# Shaping a minibinder for the molybdopterin synthase sulfur carrier subunit

Target, a bacterial molybdopterin synthase sulfur carrier subunit: MKLHVQLFAVAKERLGTSQVAVELPEGASLGQLRAALAEFYPPLREVLRHARLAVNNEYAAESTPLAAGAEVAIIPPVSGG

Starting binder, 72 residues: QNVAEAWSELLENPEGRRLAEETLEDFKEVRREGKSPFIKILVRVFREIFRNYGVDVSGVSDEELENFLASL

Modelled complex:
Amino acid sequence: MKLHVQLFAVAKERLGTSQVAVELPEGASLGQLRAALAEFYPPLREVLRHARLAVNNEYAAESTPLAAGAEVAIIPPVSGG
Amino acid sequence: QNVAEAWSELLENPEGRRLAEETLEDFKEVRREGKSPFIKILVRVFREIFRNYGVDVSGVSDEELENFLASL
Repeated sequence: MKLHVQLFAVAKERLGTSQVAVELPEGASLGQLRAALAEFYPPLREVLRHARLAVNNEYAAESTPLAAGAEVAIIPPVSGG
Repeated sequence: QNVAEAWSELLENPEGRRLAEETLEDFKEVRREGKSPFIKILVRVFREIFRNYGVDVSGVSDEELENFLASL
């Protein structure tokens, strides 16, 4: 399945685009998506160490299975809070 | 305090201003492109920014905050 990932703030700056695509097996987890993003888009690696991922307007756990058409975003941290 | 006053207070801090303006640009892009799944998460990000810089917006509803940001 092909997923489109929305980029904001420093993630968008690091790649020079607001969206990227990643191909994953059907039923892949959010954690697998995070790993694939770091592998295929090296400028995101540091951002991904601390960013949260949102799925369909909600923060989600790393174990969350992804479906085709899921709306995924990288949310860089504002603070440690 | 009202949201406009809170916004002005946030912008007095140079780093808070940079982060607020950067996030506002993202918010406007999402709205312009009709990407409603990301509006709610960005409103939450703004609340986190306000809190990080000590600006109280607990009395401002999500709808009120969204409408204010859209007006900028």

The site on the target combines nonpolar residues (F8, A54, A73, I75, V78) with polar and charged ones (Q6, K12, E13, N57, E58, E71). The binder's second helix lies beside target F8, A9 and K12, while its third runs across the strands toward the target's C-terminal tail.

All structures and binding outcomes here come from computation, with nothing measured in an experiment. Each step alters the baseline, the best design so far, and is compared with it.

## The third helix and the target's strands

Could R44K strengthen binding to the target?

Prediction: No, binding likely stays level, and the baseline stands. The arginine only grazes target E58 and Y59, and the lysine is just as loosely placed beside target N57 and E58. Binder I41 picks up packing against target N57, with no evident benefit.

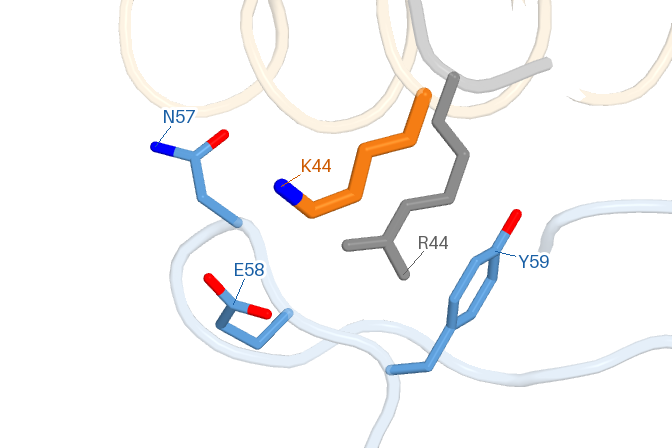
R44K beside target N57, E58 and Y59, with the old side chain gray, the new one orange and target residues blue. Each close-up shows one of several predicted models, with close polar atoms joined by dashes; some don't hold up in repeat predictions, and the text doesn't count them.

How does F38K/R44N stack up against the baseline?

Prediction: Far behind it. Binder F38 rests against target Q6, F8, E71, V72 and A73, and the variant cannot be placed reliably on the target. Putting a charge in place of this ring is plausibly costly, though losing the arginine at 44 may also matter.

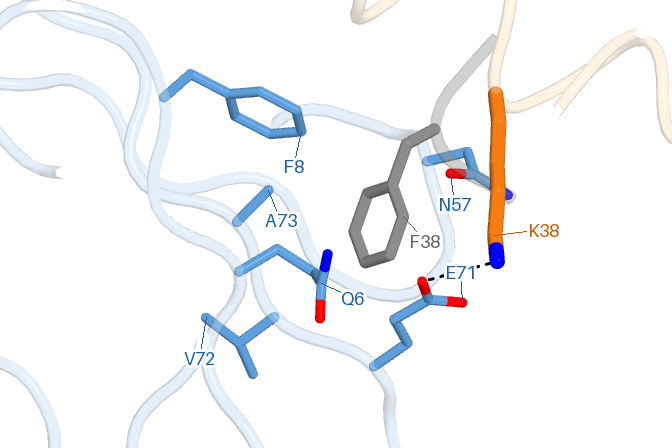
F38K among target Q6, F8, E71, V72 and A73.

What's the verdict on F38R/L42Y?

Prediction: Unfavourable, with much weaker binding expected. Both original side chains lie against target F8, and the variant has no dependable bound model. Arginine may be too polar here, or tyrosine too bulky, but their effects cannot be separated.

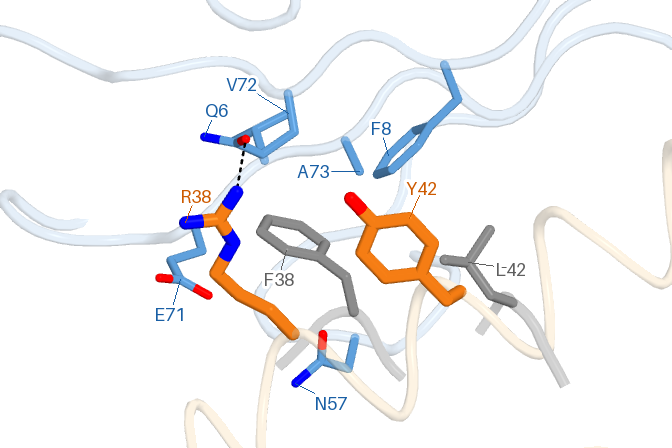
F38R/L42Y near target Q6, F8, E71 and A73.

## The target's tail and the N57 loop

What does L19K/K40P do for binding?

Prediction: Improvement, and both changes enter the baseline. Binder L19 hardly reaches target V78, whereas K19 packs against it and hydrogen-bonds to the backbone of target P77. Binder P40 still touches target N57 but gives up a backbone hydrogen bond to it.

Elsewhere, binder I41 gains packing with target N57 and binder E48 a hydrogen bond to target Y59, while binder F38 loses target V72. The new hold on the tail may help, as may proline's rigidity near the start of a helix.

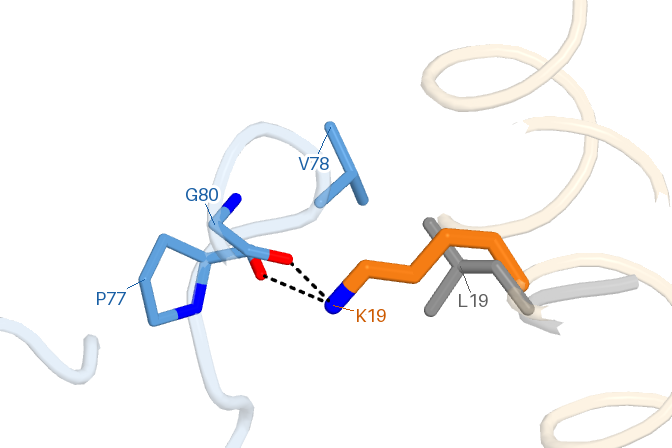
L19K beside target P77, V78 and G80.

Does binding get better or worse with S36D?

Prediction: Much worse, most likely. Binder S36 has no lasting contact with the target, and the variant's placement is uncertain, so contacts do not explain the loss. The serine may help shape the start of the third helix.

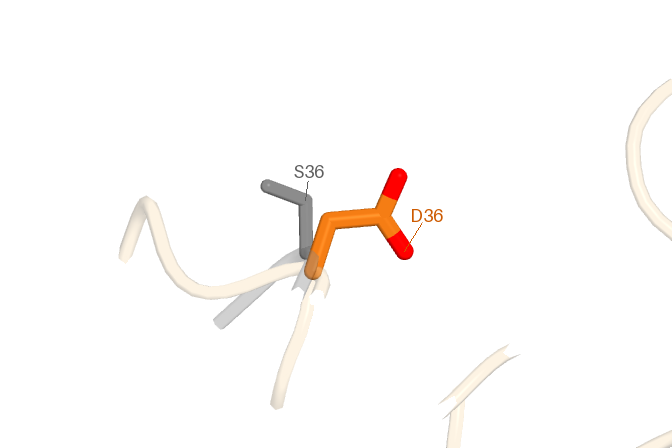
S36D, with no target residue close enough to be drawn.

Could R44K boost binding on the present baseline?

Prediction: No, binding likely holds steady, so arginine stays. Both side chains form a salt bridge with target E58. Lysine gives up packing against target Y59, apparently at little cost.

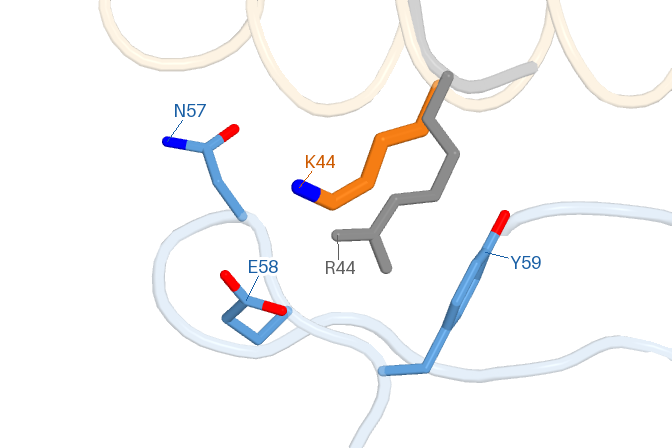
R44K with target N57, E58 and Y59.

## The target's helix and tail

How does E22R/N52Y compare with the baseline?

Prediction: Ahead of it, and both changes are carried forward. Binder E22 holds a negative charge close to target E13. R22 turns that likely repulsion into a salt bridge, stays against target A9 and hydrogen-bonds to the backbone of target G81.

Binder Y52 touches target V78 and S79, as the asparagine does, and binder K19 shifts its hydrogen bond from the backbone of target P77 to that of V78. Charge reversal is an appealing explanation, but the larger ring at 52 may contribute too.

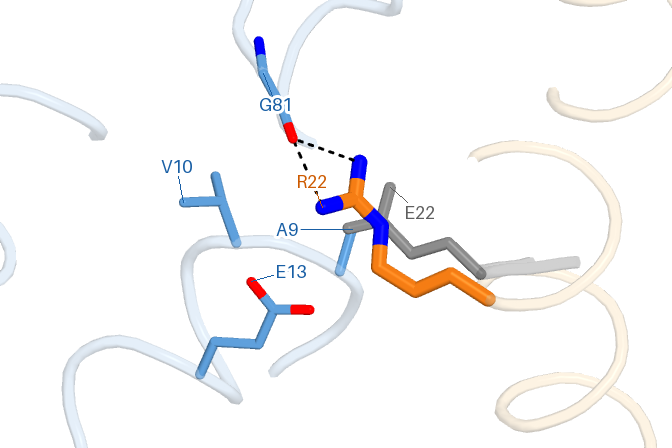
E22R near target A9, V10, E13 and G81.

What's the verdict on R22T/L42W?

Prediction: Unfavourable, with binding likely far weaker. No trustworthy complex emerges. Threonine cannot reproduce the salt bridge from binder R22 to target E13, and tryptophan may crowd the spot where binder L42 meets target F8.

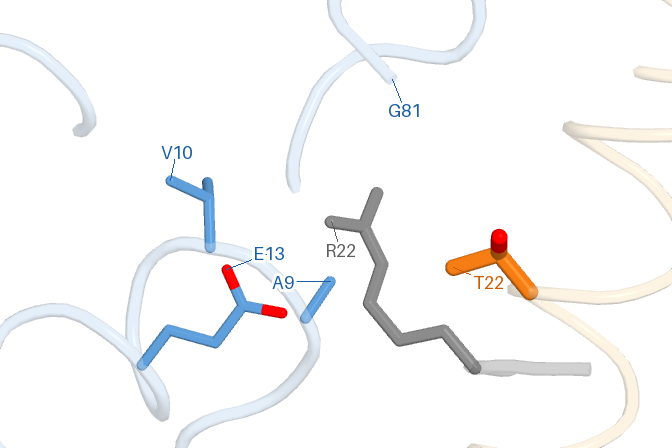
R22T near target A9, V10, E13 and G81.

What verdict describes the effect of K19L/Y52N on binding?

Prediction: Decline, and a large one. Both positions return to their starting residues. Binder L19 touches target V78 but cannot hydrogen-bond to its backbone, and binder N52 keeps target S79 while losing V78. Binder R22 also loses its bond to target G81. This suggests that holding the tail matters, even with arginine at 22.

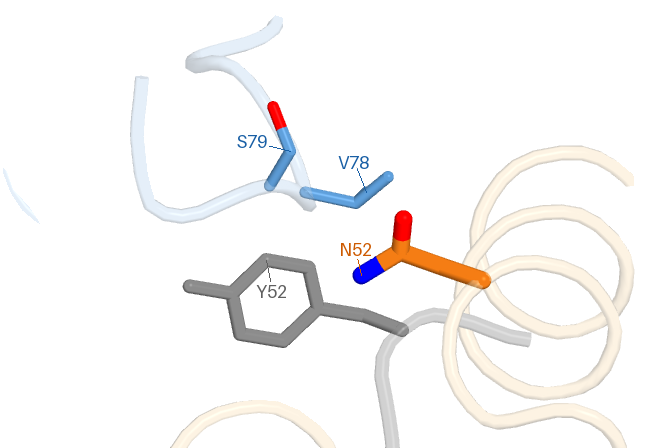
Y52N beside target V78 and S79.

## Along the third helix

Is binding better or worse with V45I/E48D?

Prediction: Worse, most likely. Binder V45 only brushes target Y59 and I75, while I45 packs against target F8 and I75. Binder D48 preserves the glutamate's salt bridge with target R52. Binder K19 and R22 gain packing as well, but binder I41 loses target A54. The contacts do not clearly explain the result, and more of them need not make a better design.

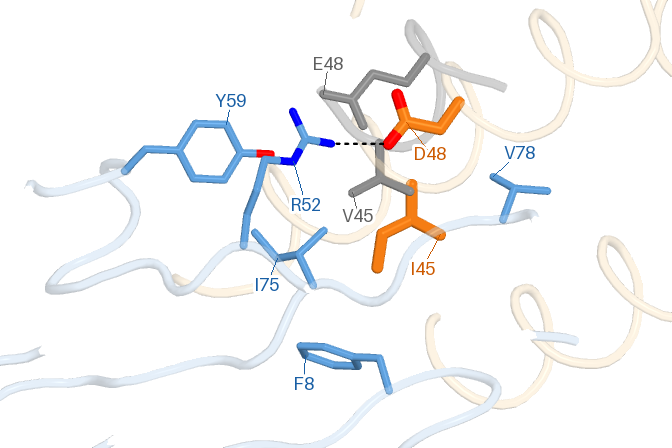
V45I/E48D among target F8, R52, Y59, I75 and V78.

Could P37G/L42Y tighten binding?

Prediction: No, it likely weakens binding sharply. Binder P37 sits against target E71, whereas G37 scarcely reaches target N57 or E71. Binder Y42 keeps the leucine's contact with target F8, but binder V30 loses its own. Glycine may loosen the helix start, or tyrosine may disturb the packing around target F8.

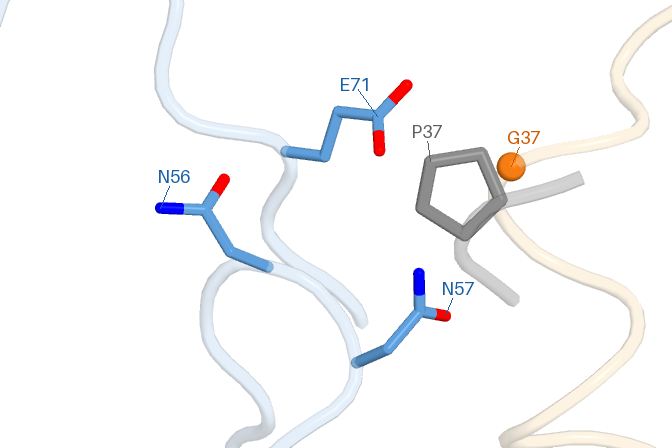
P37G beside target N56, N57 and E71.

Where does I41E/E48A stand relative to the baseline?

Prediction: Far behind, with no reliable bound arrangement. Binder I41 nestles against target A54, N57, E58 and I75, and binder E48 pairs with target R52. The changes put an acid on a partly nonpolar patch near target E58 and remove a salt bridge, and either could account for the drop.

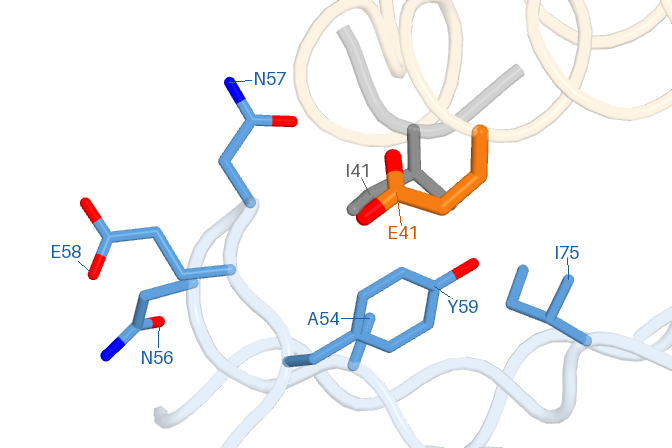
I41E among target A54, N57, E58, Y59 and I75.

## Around target N57, E58 and E71

What's the verdict on R44V?

Prediction: Unfavourable, with a large expected loss of binding. Binder R44 only skims target E58 and Y59 in this baseline, and the variant cannot be positioned with confidence, so contacts say little. Since lysine is tolerated, a long, positive side chain near target E58 may be important. Valine is also less at home in a helix than either.

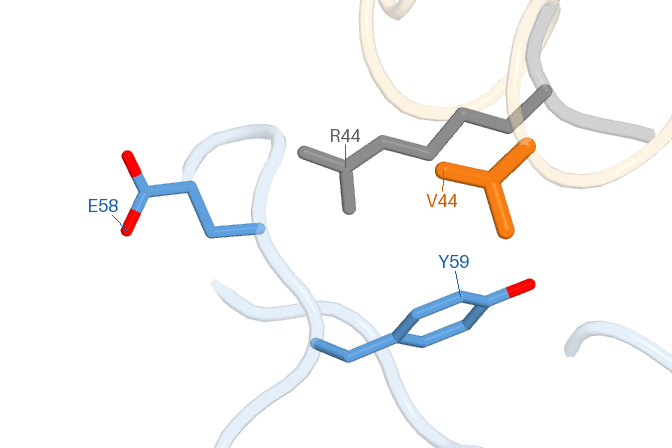
R44V beside target E58 and Y59.

How does R44H/V45F affect binding?

Prediction: Decline, by a wide margin. The original residues touch the target only lightly. Binder H44 now packs against target Y59, binder F45 against target I75 and V78, and binder K19 against target G81. These gains leave the loss unexplained, though giving up the positive charge at 44 or adding bulk at 45 would fit earlier steps.

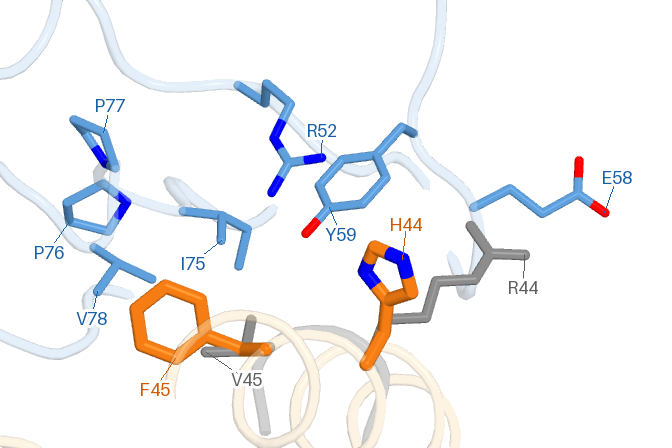
R44H/V45F near target R52, E58, Y59, I75 and V78.

Does P37S make binding worse or better?

Prediction: Better, most likely, and serine joins the baseline. Where proline simply leans on target E71, serine hydrogen-bonds to it and also makes a backbone hydrogen bond to target N57. A small hydrogen-bonding residue appears to suit this polar edge.

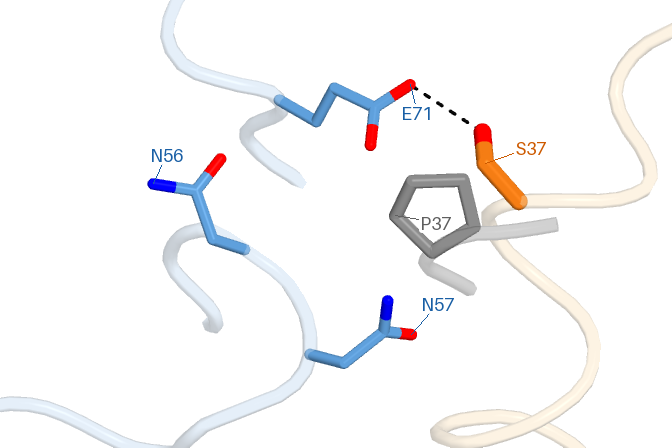
P37S beside target N56, N57 and E71.

Could R44K improve binding alongside binder S37?

Prediction: No, binding likely stays about the same, and R44 is retained. Lysine keeps the salt bridge with target E58 and trades packing against target Y59 for a hydrogen bond to the backbone of target N57. The two positive residues again look interchangeable.

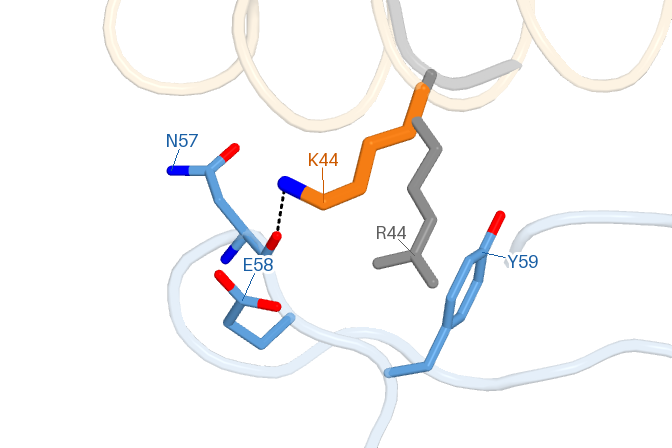
R44K next to target N57, E58 and Y59.

## The whole interface

The best design carries L19K/E22R/P37S/K40P/N52Y. It is predicted to bind far better than the start, and its interface is modelled with confidence.

Final binder: QNVAEAWSELLENPEGRRKAERTLEDFKEVRREGKSSFIPILVRVFREIFRYYGVDVSGVSDEELENFLASL

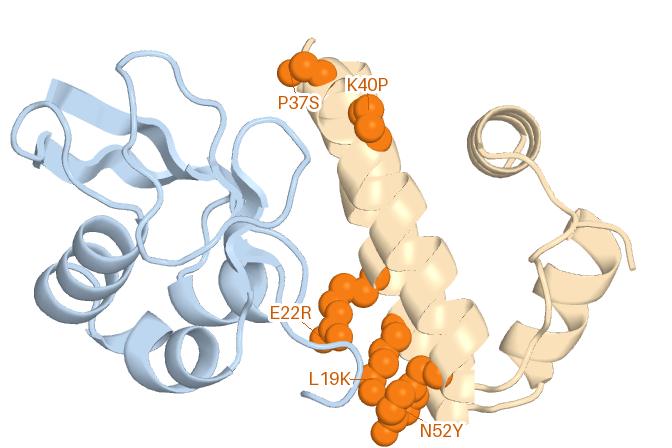
The final complex, with the target pale blue, the binder pale orange and side chains that differ from the start as orange spheres.

What does this target want from a binder?

The predictions favor a closely fitted nonpolar centre: binder V30, F38 and L42 around target F8, and binder I41 against target A54 and I75.

Around it, they favor complementary charges. Binder R22 faces target E13, arginine or lysine at 44 faces target E58, and binder E48 faces target R52. Binder D26 and E29 pair with target K12, though neither is varied. Binder K19, R22 and Y52 hold the target's tail through packing and hydrogen bonds to its backbone, while binder S37 and P40 meet the polar edge at target N57. Of the retained changes, only P37S is tested alone.

The predictions argue against aspartate at binder position 36 and valine at 44. With less certainty, because these changes come in pairs, they also discourage charge at 38 or 41, large aromatics at 42 and extra bulk at 45.